User: The target is the transcriptional regulator MraZ: MFRGSFEHAIDDKGRLSIPARYREILKRRRERELILVDPLFDACIVAYPIKAWQQIEQNLLSHGNSDRKFREYARLISAHAVESTVDSQGRILIPPQLREKADLRRDVVIVGVLDKIEIWNRERWTSFCAQERDPEDYAGKLAELGIRV
The starting design is a 93-residue minibinder: GAEQERKIRELLEEFQERAEGLDDEEAAGVARELLREAAEALTPKAFVRFYNAVDFLEINGEAEEAELQEIITADYDERELEYYYRDIEALLQ

A model of the two together, with the target as the first chain:
């Protein structure tokens, strides 16, 4: 599972080195392809390993048939999803359109979120982390799900 | 330069010799040992180049000379290199 956060830089060709820790996870799974996605509702770009993306596709297919909102979401996210392979120098290419949507500049933070990787503009990530949050908003929901941390 | 490239090739030869016939986990152990050795002998740029060459060999089993040459002569900008080196070094702890 992907964990932690890593400061990184995008070069002037739009290439981003993938953290070595994540490279090792992908290598053990024999995966080199990432599916880059604009998640629509978050300020980041999401990178899914191919197997994780296939699970997302399966879930959308199985639940979206009768729900118009699922079909709209599936169309929007799939139409802009881009394959980007980790090259022999440890980099992926992030297309200009995705970089623009998430305001990805030179400085980024790469965040592991269990089965996926998020790529954040550094300032946006700092703001997201600095936002005040009421612990009780989370504690009640976690207790309902039976989740202890 | 040419001295660092030569050191990378020597370490890669050692990796291939020691990893021959090993399963993936055992080969990764050999790679980690050699990366620790490389961290003391190579510049940060050469170290990253070596890491990527080993990674390529672990994935593909072998490399054509043109592929290997491309990896071991790759360039990285200064900030990219600093982050990349730090991430790999932390992996070795």
């Amino acid at each position: 599972m992907f964990r932690g956060s890593f400061e990184h830089a995008i070069d002037d060709k739009g290439r981003l080195s993938i953290p070595a820790r994540y490279r090792e996870i992908l290598k053990r799974r024999r995966e080199r392809e990432l599916i880059l996605v604009d998640p629509l509702f978050d300020a980041c770009i999401v990178a899914y390993p191919i197997k994780a993306w296939q699970q997302i596709e399966q879930n959308l297919l199985s639940h979206g048939n009768s729900d118009r909102k699922f079909r709209e979401y599936a169309r929007l996210i799939s139409a802009h999803a881009v394959e980007s392979t980790v090259d022999s120098q440890g980099r992926i290419l992030i297309p200009p359109q995705l970089r623009e949507k998430a305001d990805l500049r030179r400085d980024v933070v790469i965040v592991g979120v269990l089965d996926k990787i998020e790529i954040w503009n550094r300032e946006r990530w700092t703001s997201f982390c600095a936002q005040e949050r009421d612990p009780e908003d989370y504690a009640g929901k976690l207790a309902e799900l039976g989740i202890r941390v | 330069g040419a001295e660092q490239e030569r050191k990378i090739r020597e370490l890669l030869e050692e990796f291939q010799e020691r990893a021959e016939g090993l399963d993936d986990e055992e080969a990764a152990g050999v790679a980690r040992e050699l990366l620790r050795e490389a961290a003391e002998a190579l510049t940060p740029k050469a170290f990253v180049r070596f890491y990527n060459a080993v990674d390529f060999l672990e994935i593909n089993g072998e490399a054509e000379e043109a592929e290997l040459q491309e990896i071991i002569t790759a360039d990285y900008d200064e900030r990219e290199l600093e982050y990349y080196y730090r991430d790999i070094e932390a992996l070795l702890q």
How does it sit?

Model: Every structure and binding change here is a computational prediction, not a measurement. The binder's helix 5 lies across the target's strand residues Phe6 to Ala9 and Ser17, reaching Ala20 and Arg21. Its helix 3 faces the target's Arg23, Glu24 and Lys27, while helices 3 and 4 and the following loop meet the target's Ser88, Gln89 and Arg91.

User: What does D87V do in the first round?

Model: It is predicted to diminish binding sharply. In helix 5, Asp87 hydrogen-bonds to the target's His8 and rests against Phe6 and Pro19. Valine cannot make that bond, which may be why the model finds no reliable placement for the binder.

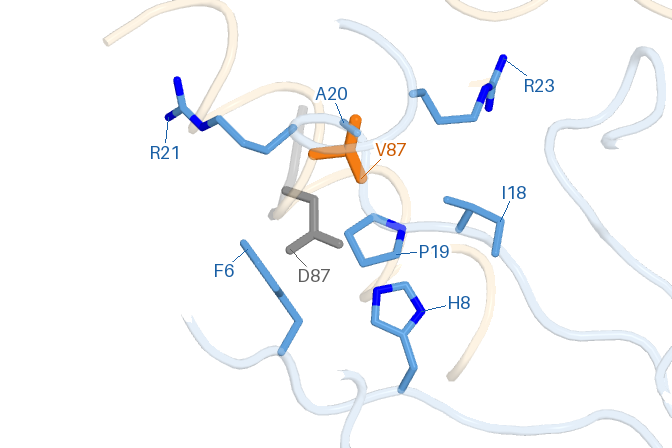
D87V overlaid on the earlier pose near the target's Phe6, His8 and Pro19, with the old side chain gray, the new one orange and target residues blue. Only one of the repeated predictions is pictured each time, with dashes for its possible hydrogen bonds; the discussion ignores those that don't recur across predictions.

User: And D24Y?

Model: Predicted binding is essentially unchanged. This helix 2 position trades a salt bridge to the target's Arg30 for packing against Lys27 and Arg28, and the binder's Glu25 pairs with Arg28. Gains and losses seem to cancel, and the starting design remains the running best.

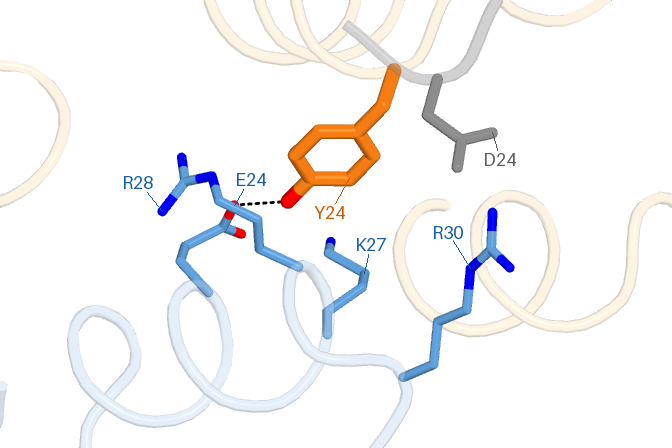
D24Y beside the target's Lys27, Arg28 and Arg30.

User: How does Y76A fare?

Model: It underperforms in silico. The binder's loop residue Tyr76 lies against the target's Arg91, whereas alanine makes no lasting contact. The binder's Asn52 also loses its hydrogen bond to the target's Gln89 backbone, so the ring may help seat this region.

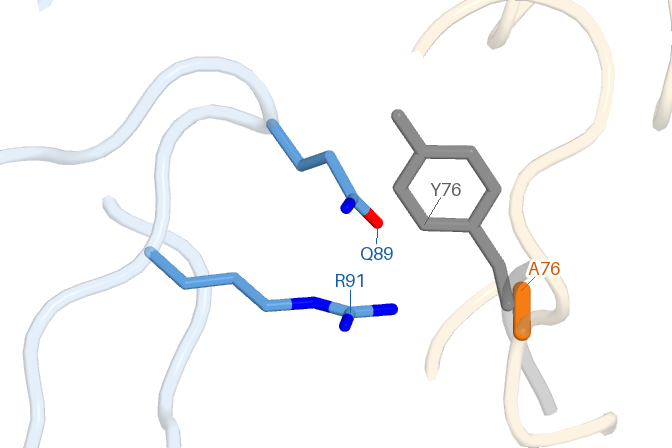
Y76A near the target's Gln89 and Arg91.

User: What about F56I?

Model: The modelled interaction gets weaker. Both side chains reach the target's Ser88 from helix 3, so the contacts don't explain the drop. A flat ring may fit better than a branched chain.

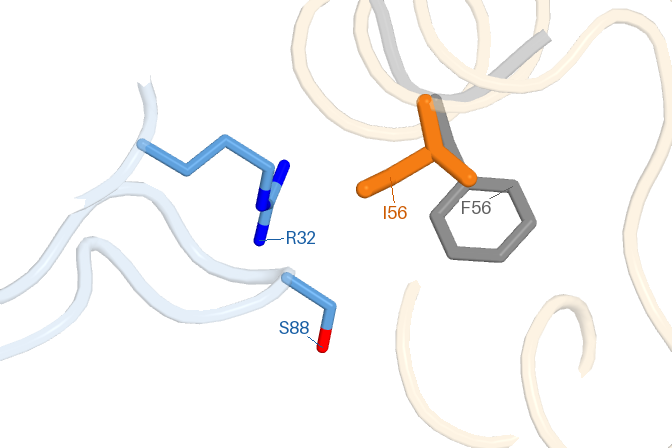
F56I with the target's Arg32 and Ser88.

User: What happens with E80W+Y83N?

Model: The variant is far less likely to bind, by the model, and has no dependable pose. In helix 5, Glu80 pairs with the target's Arg91 and hydrogen-bonds to Ser17, while Tyr83 covers Glu7, His8 and Ala9 and bonds to Arg122. A charge and a broad packing surface go together, so neither mutation can be blamed alone.

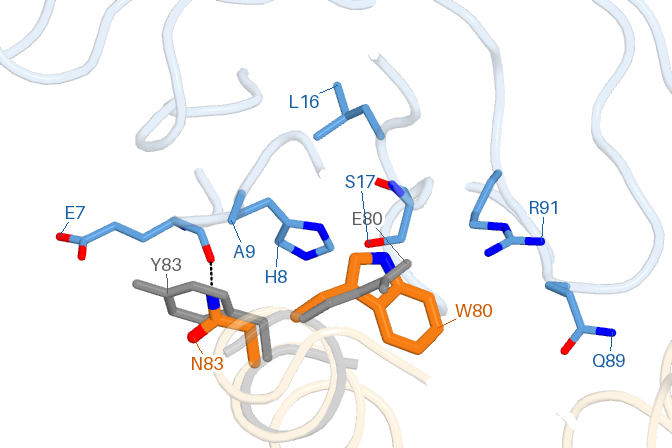
E80W+Y83N near the target's Glu7, His8, Ala9, Ser17 and Arg91.

User: And F56A+R79Q?

Model: This is a poorer predicted binder. Ala56 loses hold of the target's Ser88. In helix 5, Gln79 gives up arginine's salt bridge to the target's Asp107, but replaces a like-charge encounter with Arg106 with a hydrogen bond. Either loss could be responsible.

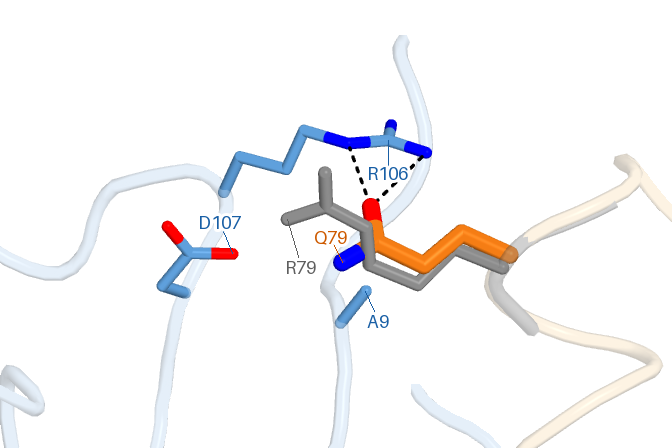
R79Q among the target's Ala9, Arg106 and Asp107.

User: How about E33R+I71F?

Model: The pair is predicted to diminish binding. Position 33 in helix 2 stays clear of the target, and Phe71 in helix 4 meets the target's Ser88 as isoleucine does. However, the binder's Phe56 leaves Ser88, and its Ile59 leaves the target's Arg32. The larger ring may crowd its neighbours, though its effect isn't isolated.

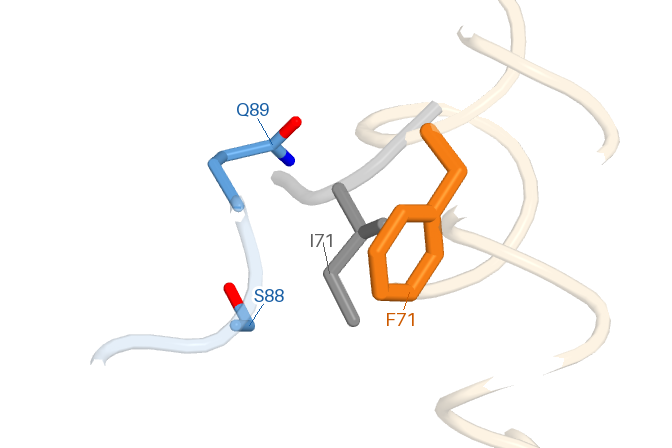
I71F next to the target's Ser88 and Gln89.

User: What does D55N+Y84L do?

Model: It outperforms the starting design in silico and becomes the running best. In helix 3, Asp55 forms salt bridges with the target's Arg23 and Lys27 but sits near the negative Glu24, whereas neutral Asn55 only grazes all three. In helix 5, Leu84 keeps tyrosine's packing against the target's Ser17 without its hydrogen bond to Arg23. Less repulsion or less bulk might outweigh the lost bonds, but the credit can't be divided.

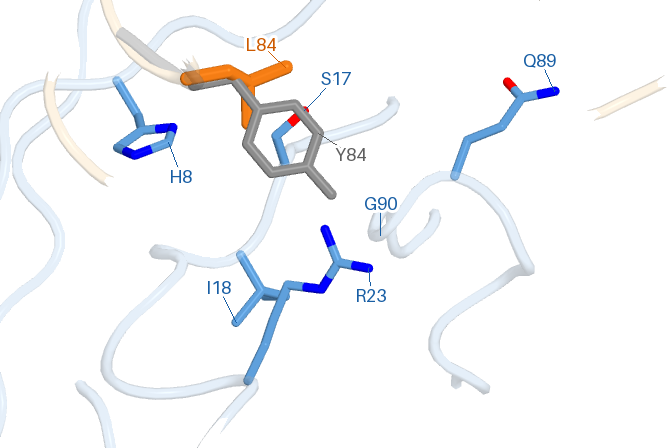
Y84L near the target's Ser17, Arg23 and Gln89.

User: What does F56Y do on that background?

Model: The modelled interaction holds steady. Tyrosine meets the target's Ser88 just as phenylalanine does, and its hydroxyl finds no partner. The running best keeps Phe56.

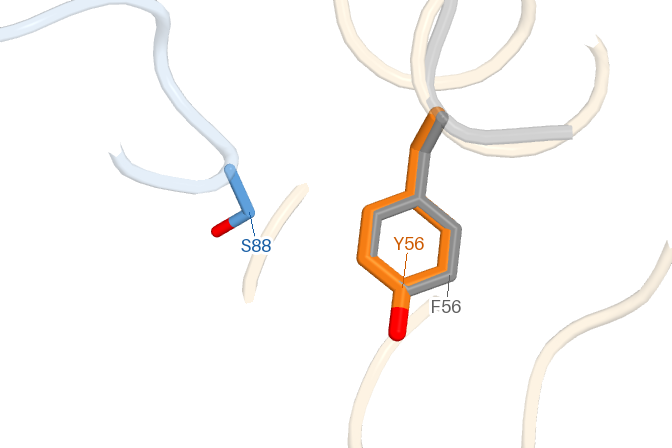
F56Y beside the target's Ser88.

User: And Y76F?

Model: It is predicted to boost binding and joins the running best. Phenylalanine still lies against the target's Arg91, so the contacts don't reveal why. Together with the alanine result, this suggests that the ring is useful and the hydroxyl dispensable.

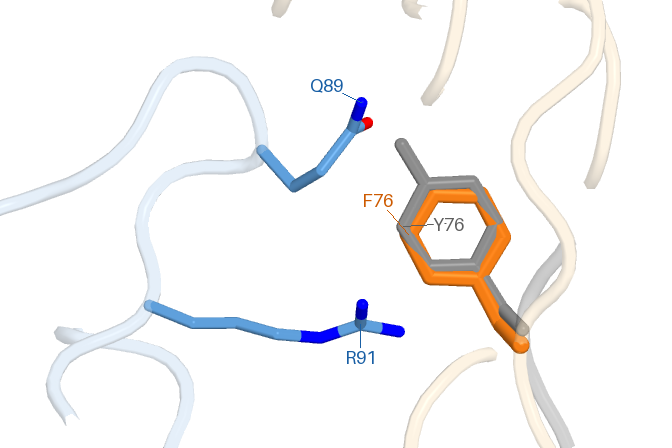
Y76F by the target's Gln89 and Arg91.

User: What about R79K?

Model: Predicted binding stays about level, so Arg79 remains. Lysine preserves both the salt bridge to the target's Asp107 and the closeness to the positive Arg106 and Arg122. Either basic side chain appears to serve.

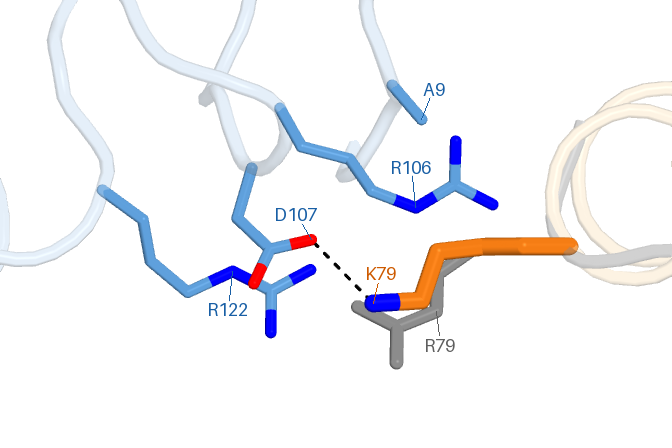
R79K among the target's Ala9, Arg106, Asp107 and Arg122.

User: What does F56Y do with Phe76 present?

Model: Again the model sees no real difference. Either ring rests on the target's Ser88, and Phe56 stays.

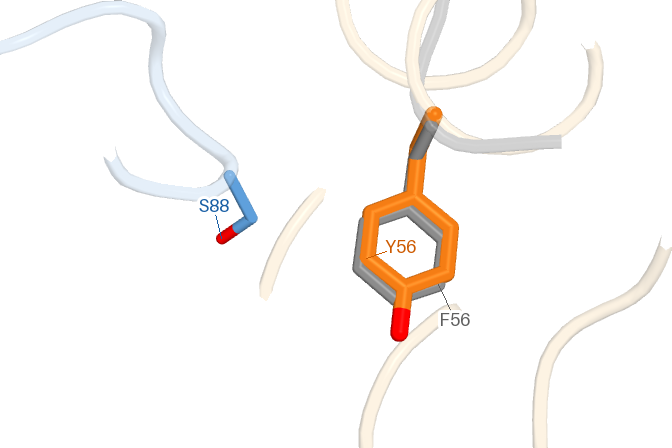
F56Y with the target's Ser88.

User: How does L91K fare?

Model: The modelled interaction gets much weaker. Near the end of helix 5, Leu91 nestles against the target's Ala20, Arg21 and Glu24. Lysine gains a salt bridge to Glu24 but loses Arg21, and the binder's Tyr51 loses its hydrogen bond to Glu24. Nonpolar packing seems worth more here than a new charge pair.

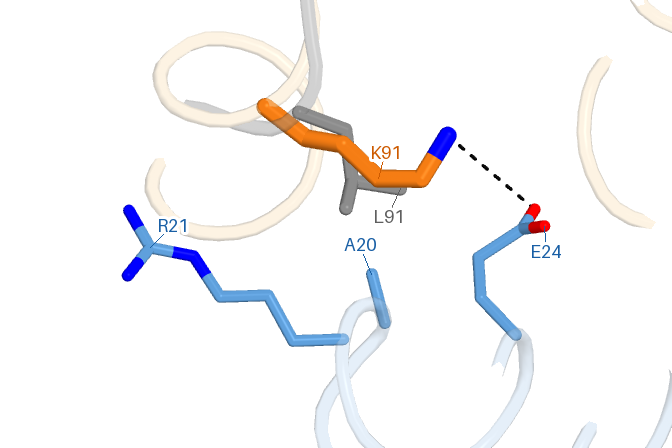
L91K against the target's Ala20, Arg21 and Glu24.

User: And N55A+E80A?

Model: That makes a far poorer predicted binder. Position 55 is only loosely in contact either way, but Ala80 loses glutamate's links to the target's Ser17 and Arg91. The binder's Asp75 and Phe76 let go of Arg91 too. Losing Glu80 is the likelier cause, though the mutations aren't separated.

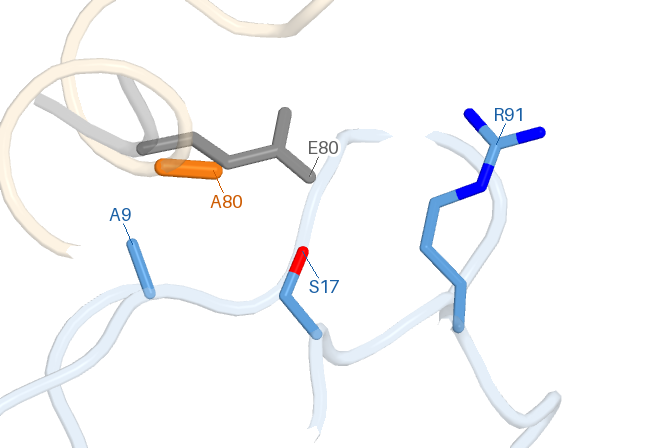
E80A near the target's Ala9, Ser17 and Arg91.

User: What happens with Y83R+D87V?

Model: It underperforms badly in silico, with no trustworthy pose. It removes both the ring covering the target's Glu7 to Ala9 and the hydrogen bond to His8. D87V alone has a similar effect on the starting design, so this says little about Arg83.

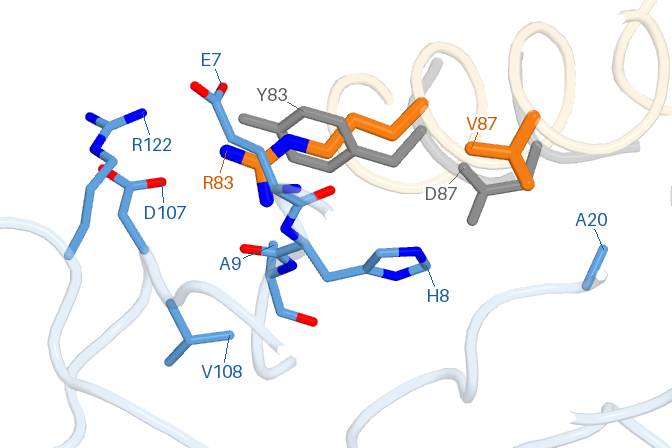
Y83R+D87V overlaid on the earlier pose near the target's Glu7, His8, Ala9 and Ala20.

User: How about L84Q?

Model: It is more likely to bind, by the model, and becomes the running best. Glutamine keeps the packing against the target's Ser17 and adds a hydrogen bond to the Gln89 backbone, which leucine's side chain cannot make. That bond plausibly explains the gain. The binder's Ile88 also regains contact with the target's Ala20, although Phe76 slips off Arg91.

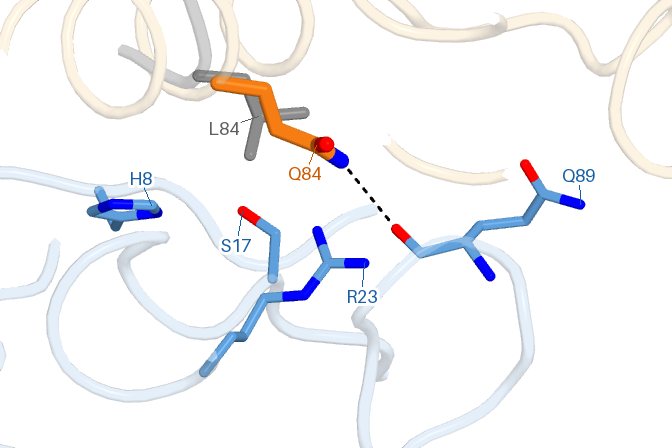
L84Q among the target's His8, Ser17, Arg23 and Gln89.

User: Which design is best overall?

Model: The one carrying D55N+Y76F+Y84Q, a far better predicted binder than the start, with a confidently modelled interface: GAEQERKIRELLEEFQERAEGLDDEEAAGVARELLREAAEALTPKAFVRFYNAVNFLEINGEAEEAELQEIITADFDERELEYQYRDIEALLQ

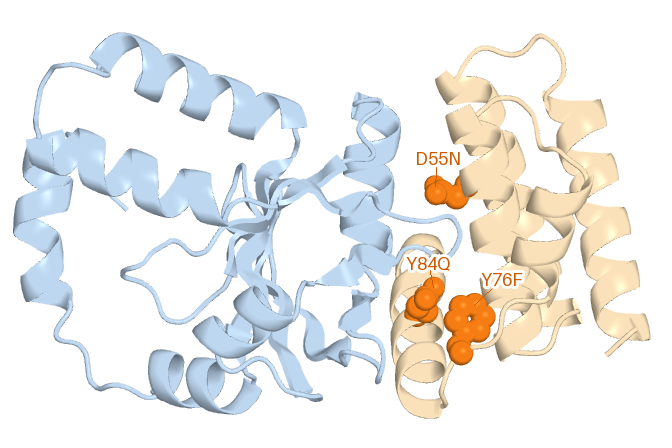
The final complex, with the target pale blue, the binder pale orange and side chains that differ from the start as orange spheres.

User: What does this target want from a binder?

Model: The predictions favor an interface carried by helix 5. They point to Asp87 bonding with the target's His8, nonpolar Leu91 against Ala20 and Arg21, and Gln84 reaching the Gln89 backbone. Acidic Glu80 at the target's Arg91 and aromatic Tyr83 over Glu7 to Ala9 also look important, though the evidence comes only from paired mutations.

Elsewhere on the binder, the model prefers an aromatic ring at 56 and phenylalanine at 76. It accepts neutral asparagine at 55, either arginine or lysine at 79, and aspartate or tyrosine at 24.

The predictions argue against valine at 87, lysine at 91, isoleucine at 56, alanine at 76 and, less certainly, stripping the charge from 80 or enlarging 71. A new salt bridge is no guarantee of better predicted binding when it costs existing packing.